# Nanobody edits against a Clostridia RelE/ParE family toxin

The target was a type II toxin-antitoxin system RelE/ParE family toxin from Clostridia.

Target sequence: MRRKIRFRRTHTYNEELLNIREFNRELAEQIEEKREYFERCLTNPPYLPSPGLNMETLEGKITRPDWLRGYPKLYSFRVNKYARVIFWWAEDGTCEYLFPFAKHYRRS

Starting nanobody, numbered sequentially rather than by an antibody scheme: QVQLQESGGGLVQAGGSLRLSCVASGRTDNLLAMVWFRQAPGKERKFVAAIIGGATQYAESVKGRFTISRDNAKNTVHLQMNSLKPEDTAVYYCHSRDFSSGRDYWGKGTQVTVSS

Computed backbone of the complex, before any changes:
């Protein structure tokens, strides 16, 4: 069955992005710019992630909260030295963004 | 390191079918997408089809005729080519990129020749 690539931002992704924007607007903009770049890589030939995205699988790399246990495999791409976007690939061909992950976005 | 090996090419009459395979071996854990390219004599290498996760993409010239599929258990990608035309004549290459390192890998290619 042929399925075109679709992209979906989850409610959690959108909520967390708004939280980041409240404290660091530039970081929130960089997250969205990188997400759009990621989408351009996957929607234009040769349909390969750019090396600059520094994608990773998250197998064994983070402690998974319970709500993440339903996802068979999690990936991330790098926004900058502080932030990554967590996503997964659904069986129907949808790339679903779960949440941005940002170090130190809550400054003391 | 990754090695990609194509197979299944050959000579076929127009209207016929062929099934190509690409087996990936080595450190394949970071290969998200598998891509087929083709190169006709004297022409540049051109995109044919890609499989990315569960999604597929096709060049317009092959939509409806070619189907890409993946057998994750065997690290194998297939290209089913139906309703072949003489303009499909080319060397077909399997291609991927390790998404962690950014390193590109190519197979040696398999010849497909479609006679009128």
């Amino acid at each position: 069955m042929r399925r075109k690539i679709r992209f979906r931002r989850t409610h959690t992704y959108n909520e967390e992005l708004l939280n980041i924007r409240e404290f660091n607007r530039e970081l929130a903009e960089q997250i969205e710019e990188k997400r759009e770049y990621f989408e351009r890589c996957l929607t234009n030939p040769p349909y390969l992630p750019s090396p600059g995205l520094n994608m990773e699988t998250l197998e064994g790399k983070i402690t998974r909260p319970d709500w993440l246990r339903g996802y068979p495999k999690l990936y991330s791409f790098r926004v900058n030295k502080y932030a990554r976007v967590i996503f997964w690939w659904a069986e129907d061909g949808t790339c679903e963004y779960l949440f941005p992950f940002a170090k130190h976005y809550r400054r003391s | 390191q990754v090695q990609l090996q194509e197979s299944g090419g050959g000579l076929v009459q127009a209207g016929g079918s062929l099934r190509l395979s690409c087996v990936a071996s080595g450190r394949t854990d970071n290969l998200l997408a598998m891509v087929w390219f083709r190169q006709a004599p004297g022409k540049e290498r051109k995109f044919v089809a890609a499989i990315i996760g569960g999604a597929t993409q096709y060049a317009e010239s092959v939509k409806g005729r070619f189907t890409i599929s993946r057998d994750n258990a065997k690290n194998t990608v297939h290209l089913q080519m139906n309703s072949l035309k003489p303009e499909d004549t080319a060397v077909y290459y399997c291609h991927s990129r390790d998404f962690s390192s950014g390193r590109d890998y190519w197979g040696k290619g398999t010849q497909v020749t479609v006679s009128s």

All structures and binding outcomes here were computed, not measured.

Mutant 1. Ile52→Leu, in CDR2, was predicted to be tolerated. Isoleucine had packed against target Leu42 and Trp89 and made a backbone hydrogen bond to Trp89. Leucine kept the packing and reached target Ile5 but lacked the bond, apparently an even trade. The starting design remained the reference, the best design so far.

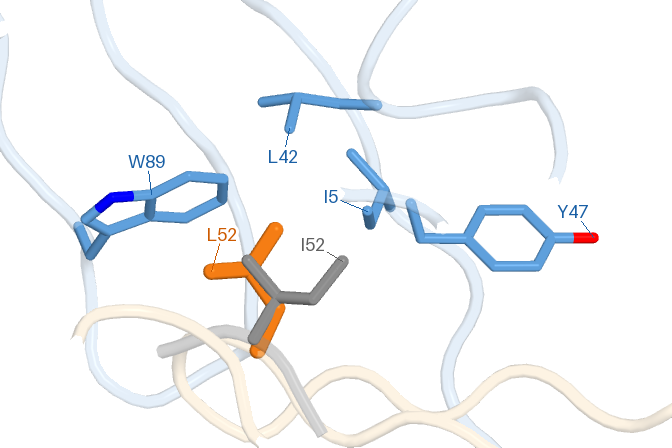
Ile52→Leu near target Ile5, Leu42 and Trp89, with the old side chain gray, the new one orange and target residues blue. The close-ups each come from a single predicted structure, whose polar contacts are dashed; only those that persist from model to model count as bonds in the text.

Mutant 2. Leu32→Tyr, in CDR1, was predicted to destabilize the complex and was dropped. Leucine had rested against target Tyr75. The mutant could not be placed reliably on the target, so its contacts were unknown, but a longer, rigid ring may have been hard to fit there.

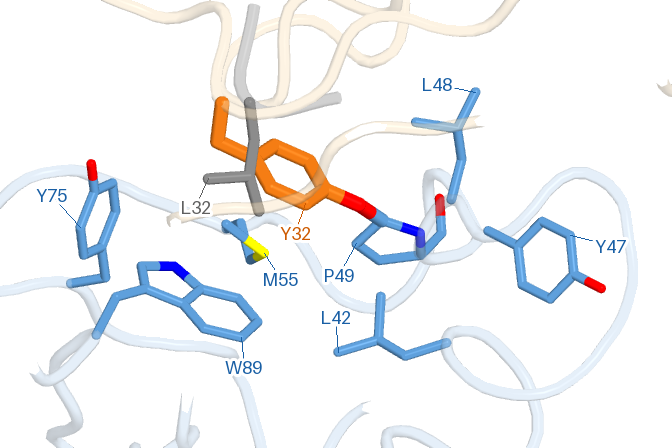
Leu32→Tyr with target Leu42, Pro49, Tyr75 and Trp89.

Mutant 3. Ile52→Val + Phe99→Leu + Ser100→Tyr was predicted to be damaging. In CDR3, Phe99 had lain against target Met55, Glu56, Thr57 and Tyr75, while Ser100 only grazed Met55. Losing the broad phenyl ring was a plausible cost, but with three edits and no dependable model, none could be singled out. The reference stood.

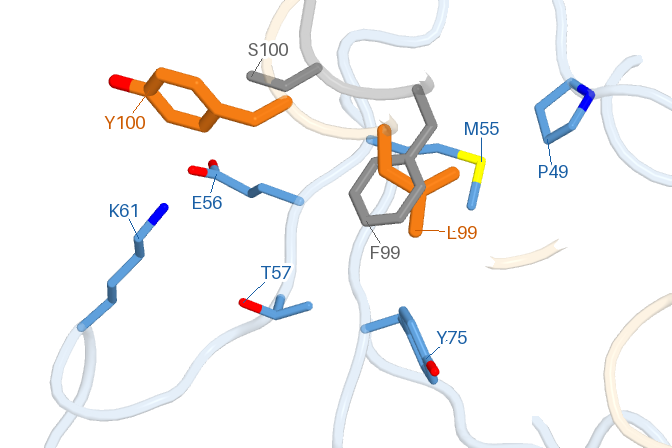
Phe99→Leu + Ser100→Tyr with target Met55, Glu56, Thr57 and Tyr75.

Mutant 4. Ala33→Leu + Gly53→Leu + Thr56→Phe was predicted to destabilize the complex and was discarded. Binder Ala33 had lightly touched target Tyr47 and Leu48, Gly53 had brushed target Trp89, and Thr56 had shared a backbone hydrogen bond with target Arg3. All three edits added bulk, so crowding was possible, although the mutant's placement was too uncertain to show it.

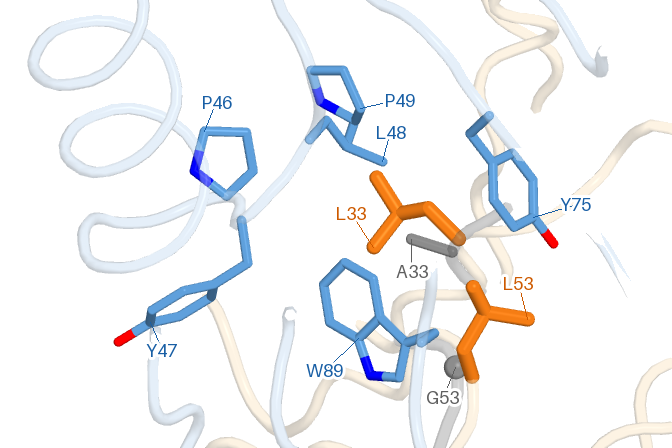
Gly53→Leu + Ala33→Leu, laid onto the reference pose, with target Tyr47, Leu48 and Trp89.

Mutant 5. Phe99→Tyr was predicted to be damaging and was not kept. The edit added only a hydroxyl to the ring that lay against target Met55, Glu56, Thr57 and Tyr75. No reliable arrangement emerged, but that hydroxyl may have lacked either room or a hydrogen-bonding partner.

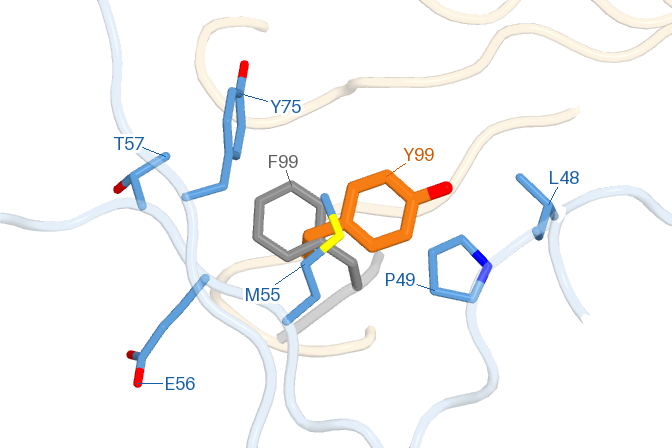
Phe99→Tyr with target Met55, Glu56, Thr57 and Tyr75.

Mutant 6. Ile52→Val alone was predicted to be tolerated, and the reference did not change. Valine, one carbon shorter, remained a hydrophobic partner for target Leu42 and Trp89, though its actual contacts were uncertain. The result suggested that the CDR3 edits, or the combination, lay behind the loss in mutant 3.

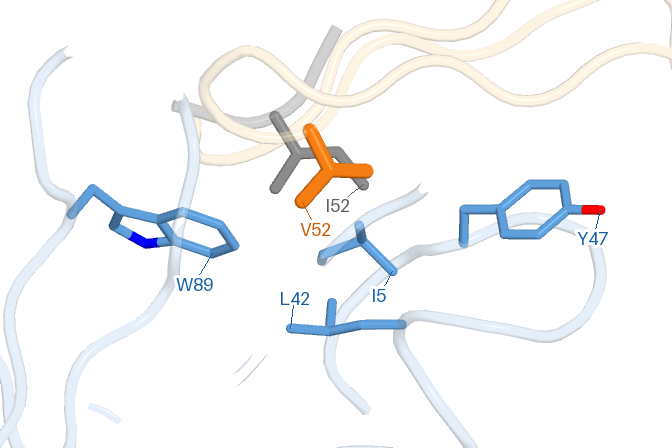
Ile52→Val with target Ile5, Leu42 and Trp89.

Mutant 7. Gly53→Gln, in CDR2, was predicted to stabilize the complex. Where glycine had hardly reached target Trp89, glutamine packed against it, although binder Leu32 lost its contact with target Tyr75. Covering more of the large indole ring with an uncharged side chain probably outweighed that loss. This mutant became the reference.

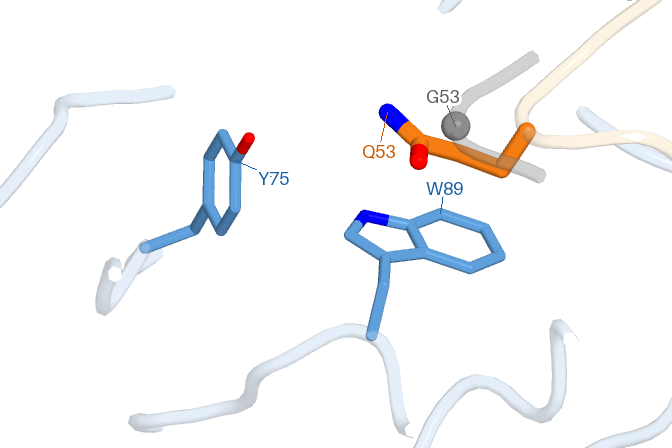
Gly53→Gln with target Tyr75 and Trp89.

Mutant 8. Val35→Asn + Ile52→Ala + Gln57→Phe was predicted to be severely damaging and was set aside. In the reference, these binder positions had packed against target Leu48, Trp89 and Tyr47, respectively. The edits put a polar amide beside a leucine, trimmed a hydrophobic side chain and introduced a bulky ring. Any could have contributed, and no trustworthy model distinguished them.

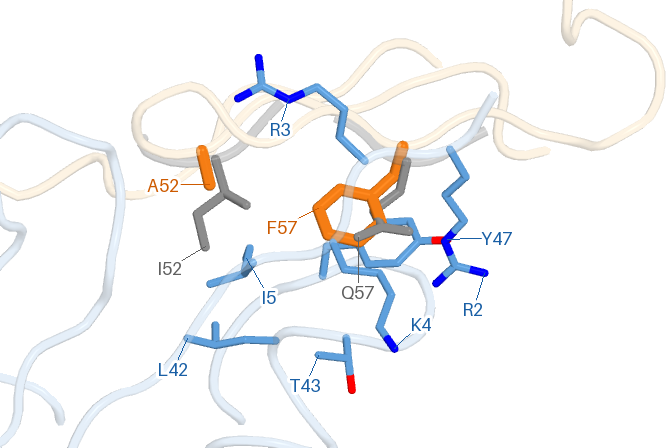
Gln57→Phe + Ile52→Ala with target Ile5, Leu42 and Tyr47.

Mutant 9. Ala33→Arg + Val35→Tyr + Phe99→Arg was predicted to destabilize the complex greatly, leaving the reference in place. Binder Ala33 and Val35 had offered small nonpolar groups to target Leu48, and Phe99 had covered the patch around target Met55 and Tyr75. Two charges and a large ring probably suited these surfaces poorly, but the binding geometry was unresolved and the edits could not be judged separately.

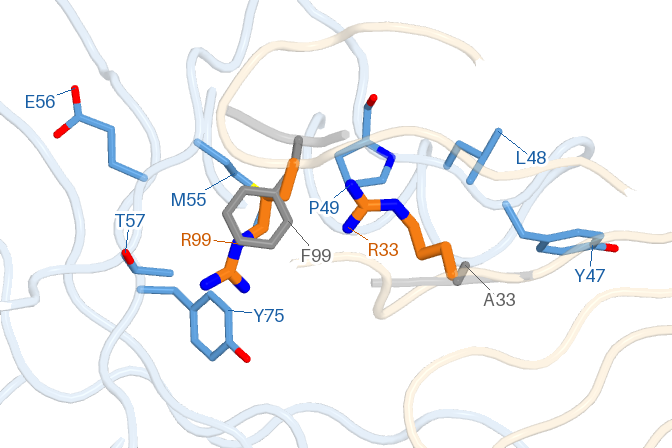
Phe99→Arg + Ala33→Arg, laid onto the reference pose, with target Leu48, Met55 and Tyr75.

Mutant 10. Phe99→Tyr, now in the Gln53 background, was again predicted to be damaging and was dropped. Phenylalanine had still held its contacts with target Met55, Glu56, Thr57 and Tyr75, whereas the tyrosine version had no dependable placement. The repeat strengthened the inference that an aromatic ring alone was not enough here.

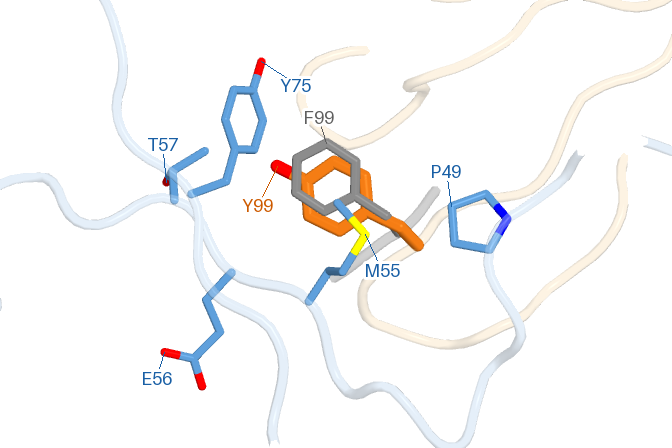
Phe99→Tyr with target Pro49, Met55, Thr57 and Tyr75.

Mutant 11. For Gln53→Asp, the predicted effect was strongly damaging, so glutamine stayed. It had packed against target Trp89, and the shorter, charged aspartate would be costly to strip of water beside that ring. Repulsion from target Glu91 and Asp92, close by in sequence, was also conceivable, though the model was too uncertain to confirm either idea.

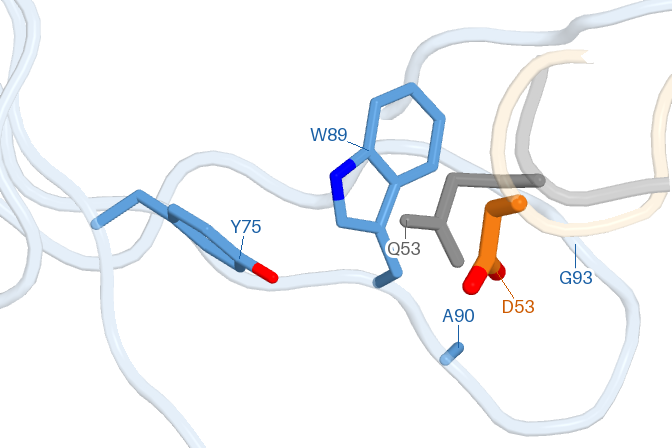
Gln53→Asp with target Trp89, Ala90 and Gly93.

Mutant 12. Arg97→Ile, in CDR3, was predicted to destabilize the complex severely and was discarded. Arginine had packed against target Leu48 and Pro51 while hydrogen-bonding to the backbone of target Pro49. The mutant's contacts could not be established, but isoleucine has neither that reach nor a side-chain hydrogen-bond donor, which probably explained the loss.

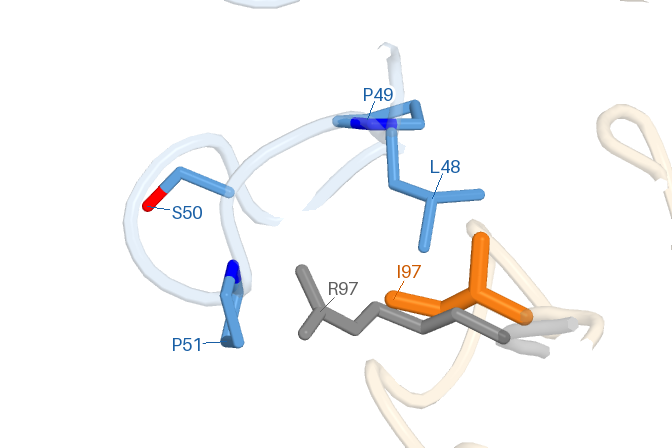
Arg97→Ile, laid onto the reference pose, with target Leu48, Pro49 and Pro51.

Mutant 13. Gln57→Gly, in CDR2, was predicted to be highly damaging and was not retained. Glutamine had leaned against target Tyr47. Glycine removed that side chain and may also have loosened the binder's backbone, although no reliable structure was available to separate the two effects.

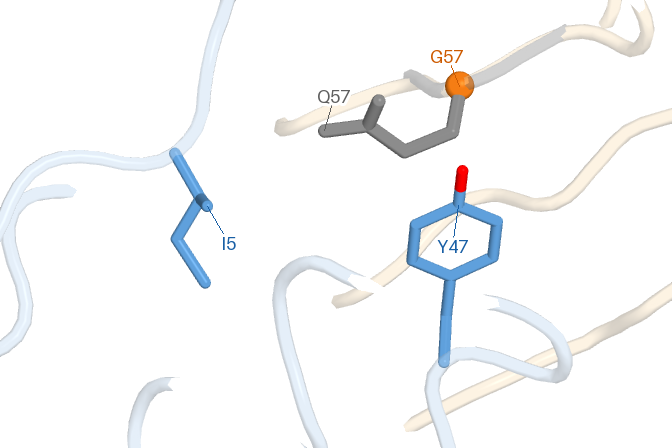
Gln57→Gly, laid onto the reference pose, with target Ile5 and Tyr47.

Mutant 14. Ala50→Phe, also in CDR2, was predicted to destabilize the complex, and the reference was unchanged. Alanine's methyl group already touched target Tyr47, so a phenyl ring probably had too little room, though its position was uncertain. Together with mutant 13, this suggested that Tyr47 needed a closely matched surface, with neither gaps nor excess bulk.

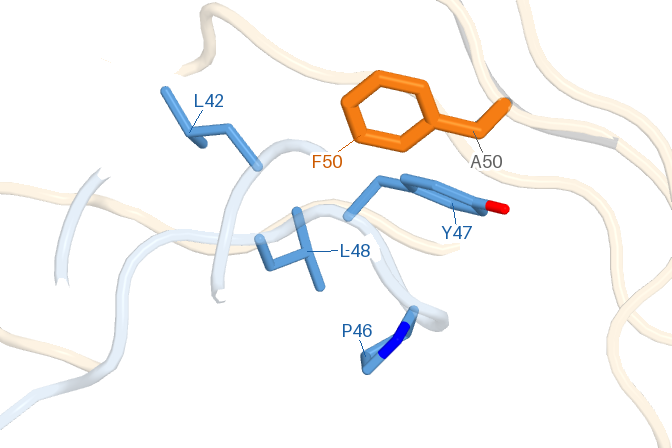
Ala50→Phe, laid onto the reference pose, with target Pro46, Tyr47 and Leu48.

Mutant 15. Phe99→Glu was predicted to be very damaging and was dropped. It exchanged the ring packed against target Met55, Glu56, Thr57 and Tyr75 for a carboxylate. No convincing arrangement was found, but lost hydrophobic packing and repulsion from target Glu56 were both plausible causes.

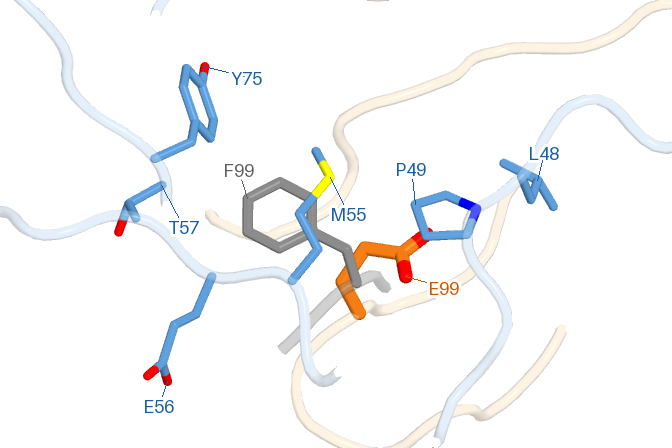
Phe99→Glu with target Met55, Glu56, Thr57 and Tyr75.

Mutant 16. Ala55→Val, in CDR2, was predicted to be advantageous and gave a new reference. Alanine had packed against target Ile5, and valine reached target Lys4 as well. Framework Phe47 gained contact with target Pro46, while binder Thr56 lost its backbone bond to target Arg3 and binder Tyr58 left target Arg2. The added nonpolar packing appeared to repay those losses.

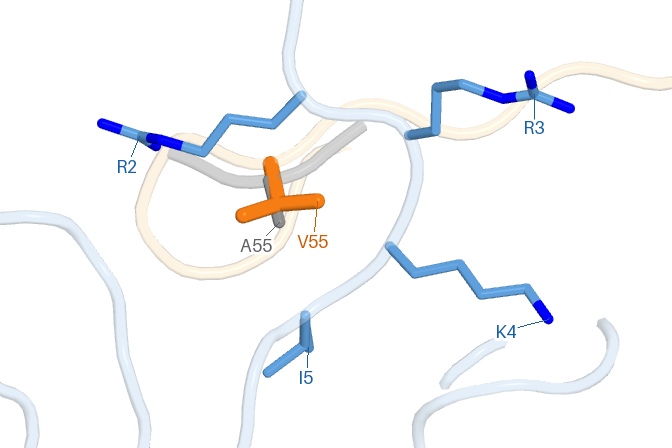
Ala55→Val with target Arg2, Arg3, Lys4 and Ile5.

Mutant 17. Phe99→Val was predicted to destabilize the complex and was not carried forward. Valine still touched target Met55 and Tyr75 but no longer reached target Glu56 or Thr57. A new hydrogen bond from binder Asn30 to target Lys73 did not make up the difference. Hydrophobic character without the ring's span seemed insufficient.

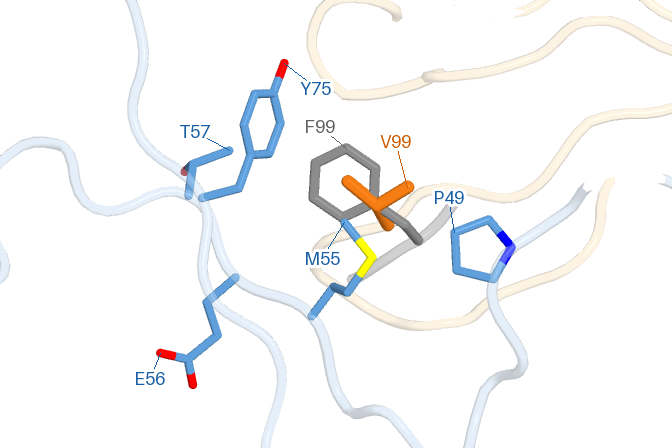
Phe99→Val with target Met55, Glu56, Thr57 and Tyr75.

Mutant 18. Ile52→Leu, this time alongside Gln53 and Val55, was predicted to stabilize the complex, and the mutant became the reference. In this background isoleucine had packed only against target Ile5, whereas leucine bridged Ile5 and Trp89. The same edit had been neutral in mutant 1, so its value seemed to depend on how neighboring residues positioned CDR2.

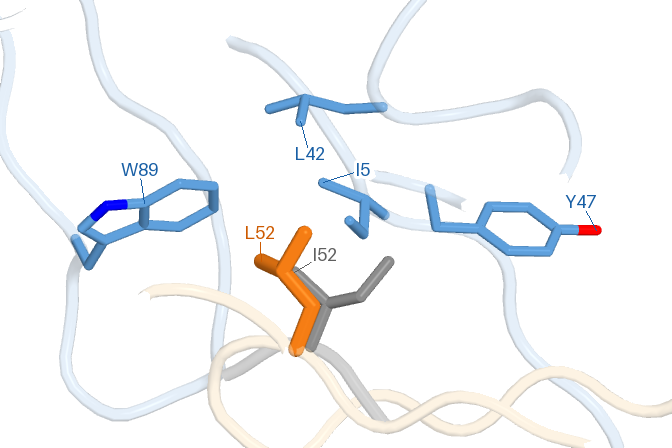
Ile52→Leu with target Ile5, Leu42, Tyr47 and Trp89.

Mutant 19. Ile51→Val + Gln53→Pro + Ser100→Arg was predicted to be advantageous and was kept. Binder position 51 had no consistent target contact before or after. Pro53 preserved the packing against target Trp89 and added a backbone hydrogen bond to it. Serine had only grazed target Met55, but Arg100 packed against target Glu56 and formed a salt bridge with it, despite lying near the like-charged target Lys61. Binder Gly54 and Thr56 gained backbone bonds to target Arg2, and Thr56 met target Met1, while Leu52 lost target Ile5. A stiffer CDR2 and the new charge pair could both have helped, but no edit was tested alone.

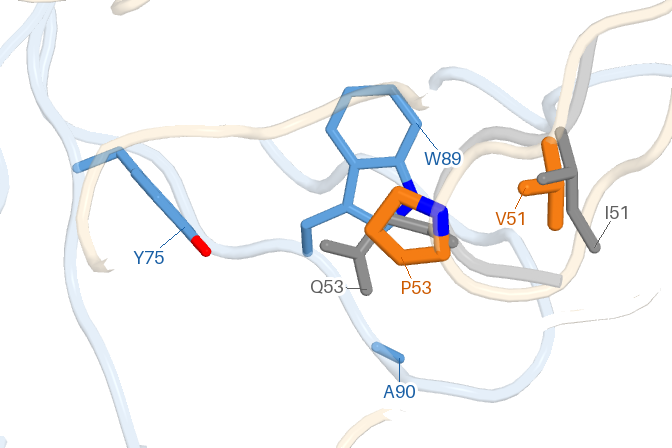
Gln53→Pro + Ile51→Val with target Tyr75, Trp89 and Ala90.

Mutant 19 was the best design overall, differing from the start by Ile51→Val + Ile52→Leu + Gly53→Pro + Ala55→Val + Ser100→Arg. It was predicted to bind far better than the starting nanobody, and its interface was modelled with confidence.

Final sequence: QVQLQESGGGLVQAGGSLRLSCVASGRTDNLLAMVWFRQAPGKERKFVAAVLPGVTQYAESVKGRFTISRDNAKNTVHLQMNSLKPEDTAVYYCHSRDFRSGRDYWGKGTQVTVSS

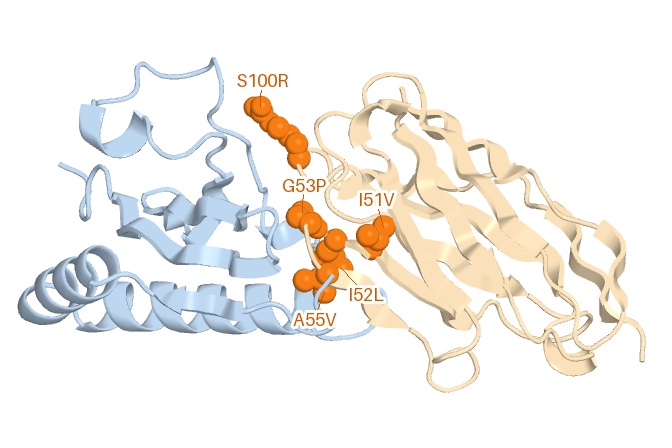
The whole final complex, with the target pale blue, the binder pale orange and side chains that differ from the start as orange spheres.

The predictions favored a close fit around the target loop from Pro45 to Pro51. Binder Phe37, Phe47, Val35 and His95 lined it, though none was edited alone. The clearest preferences there were a small residue at binder position 50, a side chain such as glutamine at 57 against target Tyr47, and arginine at 97 for both packing and a backbone hydrogen bond.

Around target Trp89 and the N-terminal segment, they favored moderate, uncharged side chains: leucine at binder positions 32 and 52, glutamine or proline at 53, and valine at 55. On the patch formed by target Met55, Glu56, Thr57 and Tyr75, phenylalanine at binder position 99 outperformed every replacement tried. Arginine at 100 complemented target Glu56, although it and Pro53 were supported only as part of a combination.

The predictions argued against aromatic bulk at binder positions 32 and 50, acidic residues at 53 and 99, a hydroxyl or a smaller side chain at 99, and shortening Gln57 or Arg97.